Nanobody design against a Bacillota histidine phosphatase family protein

The site on this histidine phosphatase family protein from Bacillota posed a problem of mixed chemistry. Its helices and loops placed aromatic and aliphatic side chains among glutamates, arginines and lysines, so a binder had to cover nonpolar surface while accommodating nearby charges. All structures and binding effects described here were computed, and none was tested by experiment.

Target sequence: MNIYLTRHSQTEWNLVRRIQGFLDSPLTEKGIEDAKKLRDRLKDVDIDVAYTSTQGRAVKTAEIVMEGKRGKLIESEELRELGVGTWQGMYYEDIIKNHPEQFELYTTKPHVYKPDNGGETYPEFEKRVRGFIDYIKKQPYENILIVTHGLTYMMLLNLFEEKPLKNLTDRKVPLGTALAKIKYEDGKFEILYEGDDKHLF

Starting nanobody sequence: QVQLQESGGGLVQAGGSLRLSCAASGSEYISFSNGWYRQAPGKLRELVAAIRASGKTEYADSVKGRFTISRDNAKNTVYLQMNSLKAEDTAVYYCNAIYFYDGRLDDYWGQGTQVTVSS

Structure prediction before any mutation:
Amino acid sequence: MNIYLTRHSQTEWNLVRRIQGFLDSPLTEKGIEDAKKLRDRLKDVDIDVAYTSTQGRAVKTAEIVMEGKRGKLIESEELRELGVGTWQGMYYEDIIKNHPEQFELYTTKPHVYKPDNGGETYPEFEKRVRGFIDYIKKQPYENILIVTHGLTYMMLLNLFEEKPLKNLTDRKVPLGTALAKIKYEDGKFEILYEGDDKHLF
Amino acid sequence: QVQLQESGGGLVQAGGSLRLSCAASGSEYISFSNGWYRQAPGKLRELVAAIRASGKTEYADSVKGRFTISRDNAKNTVYLQMNSLKAEDTAVYYCNAIYFYDGRLDDYWGQGTQVTVSS
């Protein structure tokens, strides 16, 4: 099984630095163009299925990438971005100003972070993403596309490497449409490459 | 790339004042915190003063009441006002910034500016 993993392309809230979590905003014009560049990069790959989060930014990115392909789109709540409760819709500047200690834990210490915003813990987030991995391992597909979010992308790769939660933030958040390729064979995941953004430049 | 440039160091008599400036350039980053550190010969680098995005400040006990940290967000510049300077304040002063960009907090450091307090 080959897994093509990406983050949704640029949204309006990415551009103005608002945290989205379980909320959503439209792709920008640049976001649409970048999704088309990923589509063109993957033009010769027969994608059997595209899995997306239920959030419109991921669905729209996947729809663009899958244009002209026969594979189906399947939405999964397990692929949603980390829920951040009352922070959703806030500007990062205001979160940092008003919640600096929580924000530092959120960004640097996922194994310690205890949200006071009504959002998810990283262990809860890990559990649902692992549930998604366990599901796809049983599927008969040869080539899978996964369109998800920054932290979900990092969590998937951390879990494919069997690394503990404290290592999640050793990775950088990828650019929108940056590509990872993972091989699943004989019960083992192998990351062939990650964060590959050559189609954007 | 973020670059931090200190200025305002130099030679001053004990009891005098200096104002250090730290200008950040190339920044599309969100400021999380800013600080001033100092290092005297043969000593470890120590925190002098810090200011958070909220405006909350922190000072080393040795400088409380004499030093004031402030930030001008429009100029992307952090200041350290140093009053009633003592010989023991002689050190290289470094500015520090912690910025948020695209899901990550990172530390940035200036090159340092010498402060020398003579008796």

Numbering runs sequentially along each chain, without an antibody scheme, and residues belong to the nanobody unless marked as the target's. Each variant was made from, and compared with, the best design so far, called the incumbent.

1. Glu28Asp shortened an acidic side chain in CDR1, where the glutamate had made a backbone hydrogen bond to target Arg17. The variant ranked higher and became the incumbent. Asp28 kept that bond and added a salt bridge to the same arginine, suggesting that the shorter chain placed its carboxylate better. This apparently outweighed a new close approach between the positive charges of Arg104 and target Lys172.

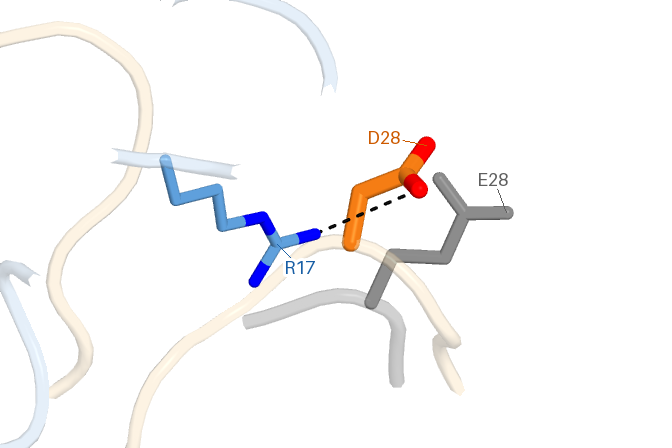
Glu28Asp beside target Arg17, with the old side chain in gray, the new one in orange and target residues in blue. Here and below, any dashes link polar atoms that lie close in one sampled model; the description keeps to bonds found in a majority of the models.

2. Phe32Tyr in CDR1 was combined with Gly103Leu in CDR3. Phe32 had rested against target Ile96, Pro100, Phe103 and Glu104, while Gly103 had only grazed target Thr107 and Val173. The calculation strongly disfavored the pair, and it was dropped. No reliable binding arrangement emerged. Both changes added bulk, but this variant could not separate their effects.

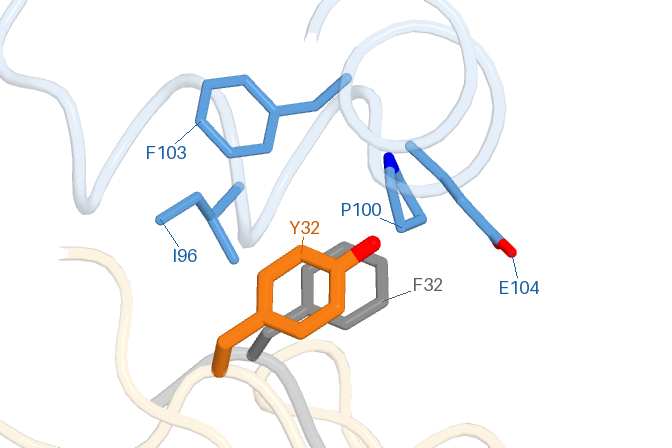
Phe32Tyr with target Ile96, Pro100, Phe103 and Glu104.

3. Ser54Gly removed a CDR2 side chain that had lightly touched target Lys97, and Asp102Asn neutralized a CDR3 residue that had formed a salt bridge with target Arg7. This variant ranked far lower, so the incumbent stayed. The nanobody could not be placed with confidence, leaving no contacts to show whether the altered charge, the added flexibility or their combination was responsible.

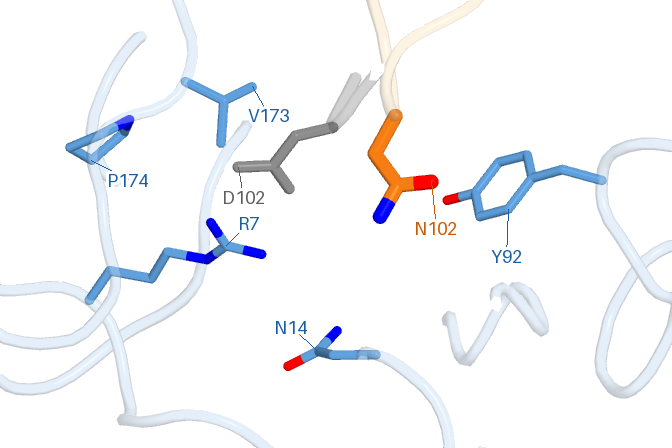
Asp102Asn, overlaid on the earlier design's pose, with target Arg7, Asn14, Tyr92, Val173 and Pro174.

4. Gly103Leu was made alone, replacing the glycine that had brushed target Thr107 and Val173. The result was far inferior by the score and was not kept. Its modeled position on the target was uncertain. Leucine was thus enough to cause a loss like that of variant 2, perhaps because CDR3, in this sequence context, could not settle with a larger side chain.

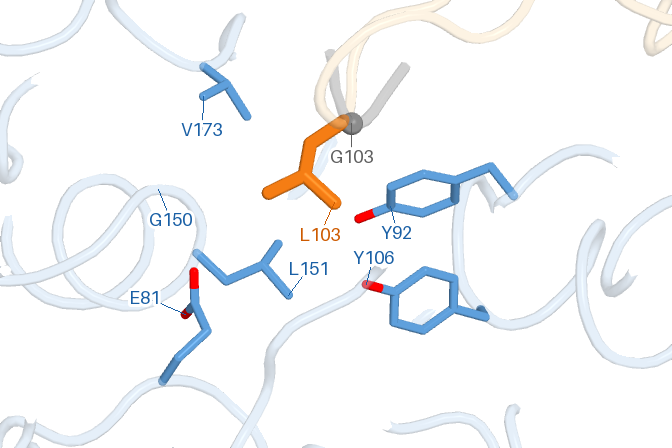
Gly103Leu with target Glu81, Tyr92, Tyr106, Gly150, Leu151 and Val173.

5. Arg52Tyr put an aromatic ring in CDR2, where the arginine had formed a salt bridge with target Glu101. It ranked far below the incumbent and was discarded. The model gave no dependable pose. Tyrosine could not keep the ion pair, but the difficulty may instead have lain in fitting a rigid ring where a flexible chain had been.

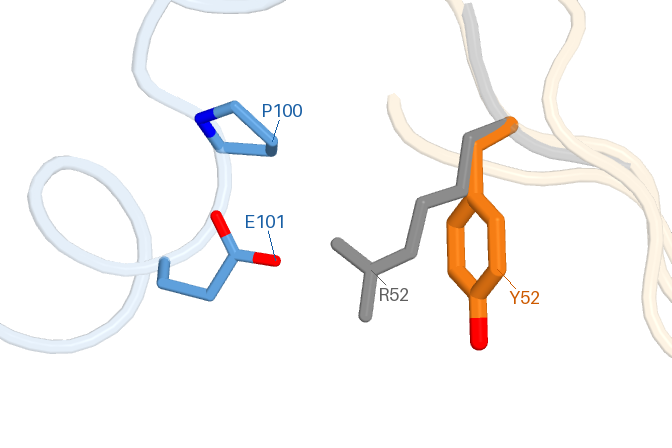
Arg52Tyr, overlaid on the earlier design's pose, with target Pro100 and Glu101.

6. Ser31Val in CDR1 was made together with Ser54Gly and Asp102Asn. The serines had made slight contact with target Ile96 and Lys97, respectively, and Asp102 had paired with target Arg7. The calculation favored this variant, and all three changes were carried forward. Val31 and Gly54 retained the faint contacts, while Asn102 exchanged the salt bridge for a hydrogen bond to the backbone of target Val173. The like-charge approach of Arg104 to target Lys172 disappeared. Only Ser31Val distinguished this design from variant 3, so valine made the difference in this combination, although its own contacts did not explain why.

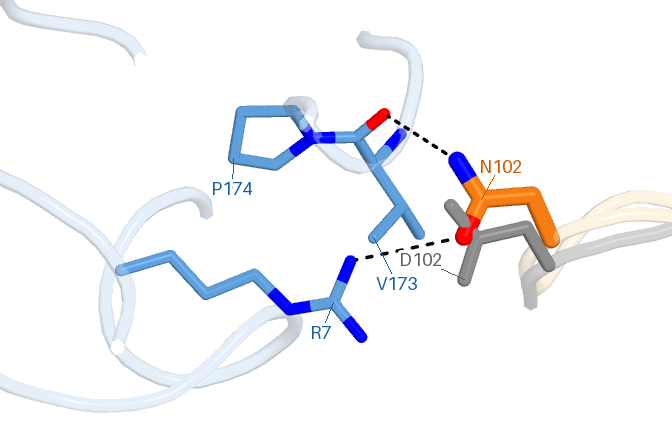
Asp102Asn with target Arg7, Val173 and Pro174.

7. Asp28Glu was paired with Arg52His. In the incumbent's model, Asp28 now only grazed target Arg17, and Arg52 lay at the fringe of target Pro100 and Glu101. The ranking was essentially unchanged, and the incumbent remained. Glu28 made a backbone hydrogen bond to target Arg17, while His52 had no lasting contact. Either both changes mattered little or their effects canceled.

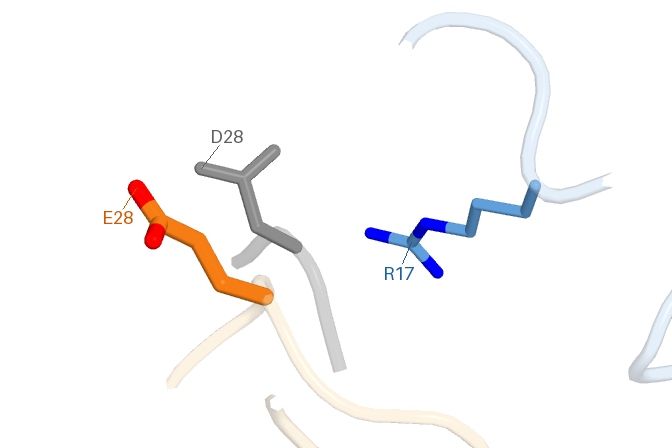
Asp28Glu beside target Arg17.

8. Gly103Leu was made in the design carrying Val31, Gly54 and Asn102, where the glycine still had only marginal contact with target Thr107 and Val173. The variant was superior by the score and became the incumbent. Leu103 packed against target Gly150, Leu151 and Val173, and Arg104 shifted its packing from target Lys172 to target Val173. Burial of nonpolar surface probably supplied the gain. The contrast with variant 4 showed that the benefit depended on one or more of the three intervening changes, with neighboring Asn102 a plausible but unproven contributor.

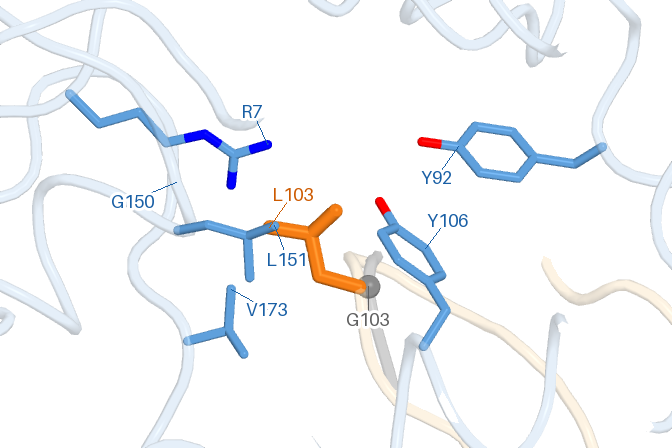
Gly103Leu with target Arg7, Tyr92, Tyr106, Gly150, Leu151 and Val173.

9. Tyr29Asp replaced a CDR1 aromatic residue that had only skimmed target Arg17. The change was strongly disfavored by the calculation and was not retained. Asp29 touched that arginine just as lightly, forming no salt bridge, and Leu105 lost its packing against target Phe103. The direct contacts did not account for so large a loss; the tyrosine may have supported the shape of the binding loops.

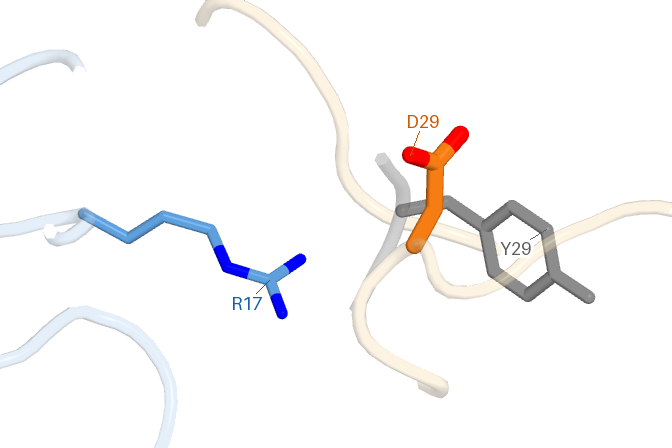
Tyr29Asp beside target Arg17.

10. Asp28Leu was combined with Ile98Arg in CDR3. Asp28 had been in slight contact with target Arg17, and Ile98 had made no consistent contact with the target. The pair ranked higher, and both changes were kept. Leu28 remained peripheral, whereas Arg98 packed against target Glu104 and formed a salt bridge with it. Arg52 regained its bridge to target Glu101, although packing was lost between Phe100 and target Ile96 and between Leu105 and target Phe103. Charge pairing with the helical glutamates was the likely benefit, but neither change was tested alone.

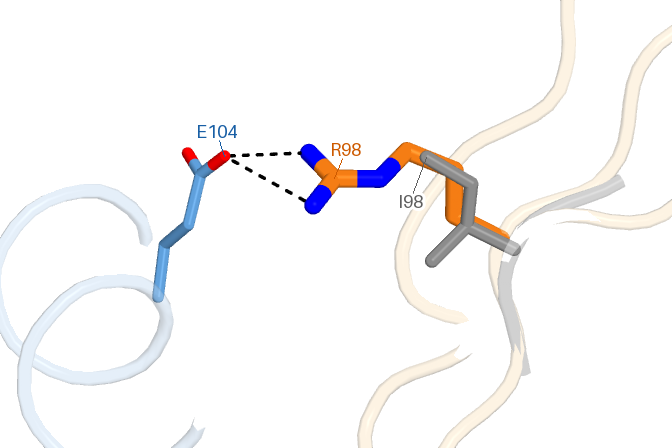
Ile98Arg beside target Glu104.

11. Ile30Ala in CDR1 accompanied Phe100Tyr in CDR3. Ile30 had nestled among target Arg17, Tyr92, Glu93 and Ile96, and Phe100 had lain against target Tyr92, Phe103 and Thr107. By the score this variant was inferior, and the incumbent stood. Ala30 reached only target Glu93, Tyr100 kept the phenylalanine's partners, and Asn102 lost its packing on target Val173. The reduced packing at position 30 seemed the likelier cause, though a cost from the new hydroxyl could not be excluded.

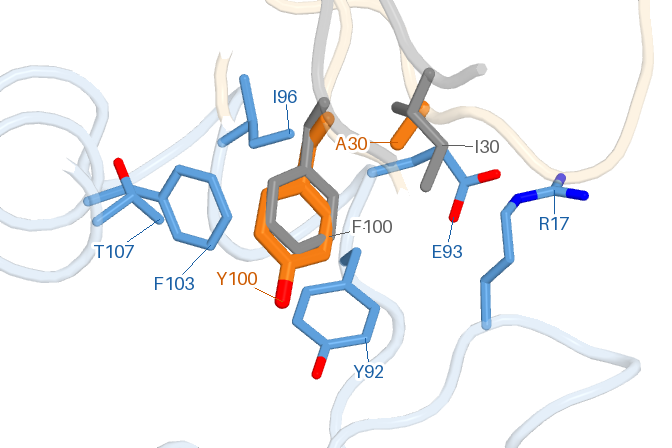
Phe100Tyr and Ile30Ala with target Arg17, Tyr92, Glu93, Ile96, Phe103 and Thr107.

12. Leu28Asp, Phe32Tyr and Ser33Arg altered CDR1 together. Leu28 had grazed target Arg17, Phe32 had packed against target Ile96, Pro100 and Phe103, and Ser33 had lacked a steady partner on the target. The variant ranked about level with the incumbent and was not adopted. Tyr32 preserved the packing and added hydrogen bonds to target Glu104 and the backbone of target Pro100. Asp28 stayed marginal and Arg33 found no stable contact, so the new charges appeared to contribute little.

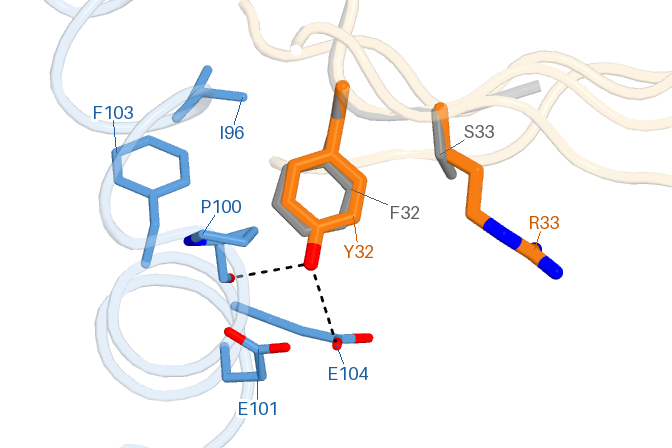
Phe32Tyr and Ser33Arg with target Ile96, Pro100, Glu101, Phe103 and Glu104.

13. Phe32Tyr alone added a hydroxyl to the ring that had sat against target Ile96, Pro100 and Phe103. The calculation showed no real preference, so Phe32 stayed. Tyr32 made the same packing and hydrogen bonds as in variant 12. Those bonds may have only repaid the cost of removing water from the polar groups.

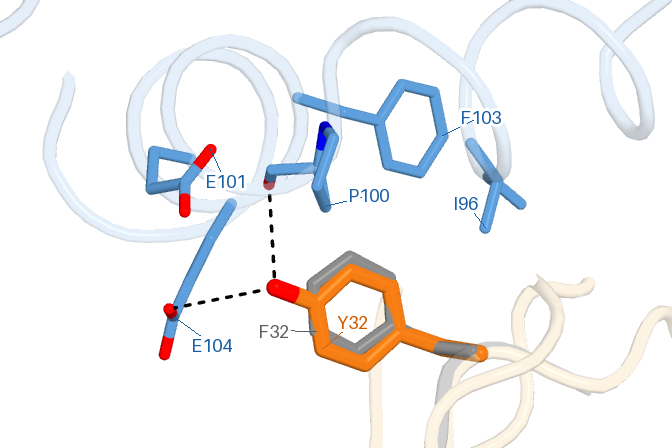
Phe32Tyr with target Ile96, Pro100, Glu101, Phe103 and Glu104.

14. Leu103Asp placed a carboxylate where leucine had contacted target Gly150, Leu151 and Val173. The variant ranked far lower, and leucine was retained. Asp103 formed a salt bridge with target Arg7 but, of the leucine's partners, kept only target Val173. Asn102 lost its hydrogen bond to target Arg7 and its packing on target Val173, and Arg104 lost its bond to the backbone of target Thr169. Although Phe100 regained contact with target Ile96, the gains apparently could not offset the lost nonpolar burial and the disturbance of neighboring residues.

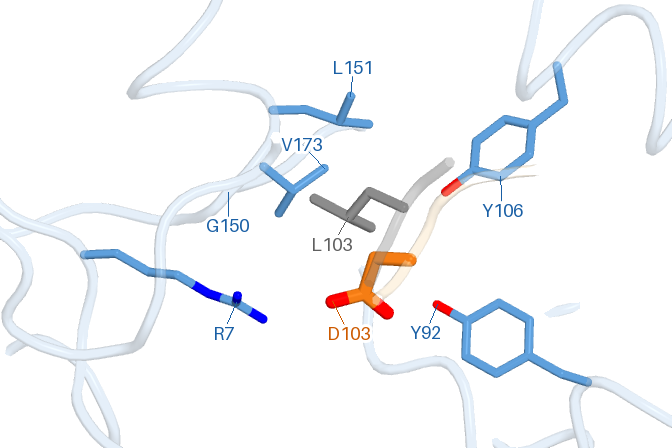
Leu103Asp with target Arg7, Tyr92, Tyr106, Gly150, Leu151 and Val173.

15. Arg52Asn substituted a short, neutral amide for the arginine paired with target Glu101. The two designs were about equal by the score, and the incumbent was kept. Asn52 made no persistent contact with the target. The salt bridge therefore seemed dispensable, which pointed to the tyrosine itself as the problem in variant 5.

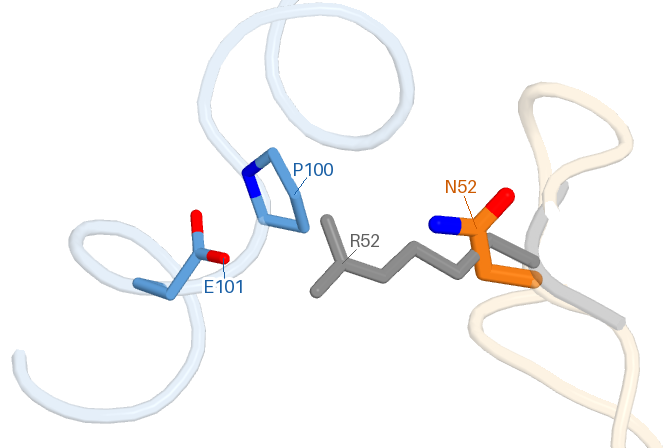
Arg52Asn with target Pro100 and Glu101.

The best design overall was variant 10, which ranked far higher than the start and had a confidently predicted interface. It carried Glu28Leu, Ser31Val, Ser54Gly, Ile98Arg, Asp102Asn and Gly103Leu.

Final nanobody sequence: QVQLQESGGGLVQAGGSLRLSCAASGSLYIVFSNGWYRQAPGKLRELVAAIRAGGKTEYADSVKGRFTISRDNAKNTVYLQMNSLKAEDTAVYYCNARYFYNLRLDDYWGQGTQVTVSS

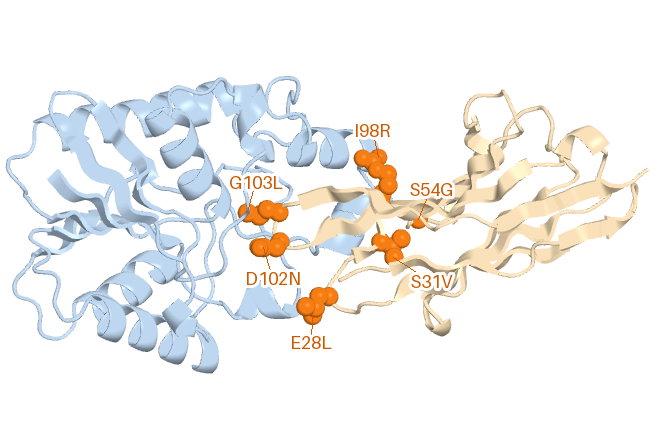
The final complex, with the target in pale blue, the nanobody in pale orange and side chains that differ from the start as orange spheres.

For this target, the predictions favored nonpolar packing bordered by polar contacts. Ile30 and aromatic rings at positions 32 and 100 covered the helical surface around target Tyr92, Ile96 and Phe103, while Leu105 lay against target Glu104 and Thr108. Phenylalanine and tyrosine served about equally at position 32 in the final design. Leucine was preferred at 103, against target Gly150, Leu151 and Val173, but only once Val31, Gly54 and Asn102 had been introduced. In the favored polar arrangement, Arg98 paired with target Glu104, Asn102 hydrogen bonded to target Arg7, and Arg104 bonded to the backbone of target Thr169 and Arg171.

Position 28 tolerated acidic or aliphatic side chains, and position 52 did not appear to need its charge. The predictions argued against aspartate at 29 or 103, tyrosine at 52, and Ile30Ala combined with Phe100Tyr. An added hydrogen bond or salt bridge did not reliably improve predicted binding, least of all when it displaced nonpolar packing.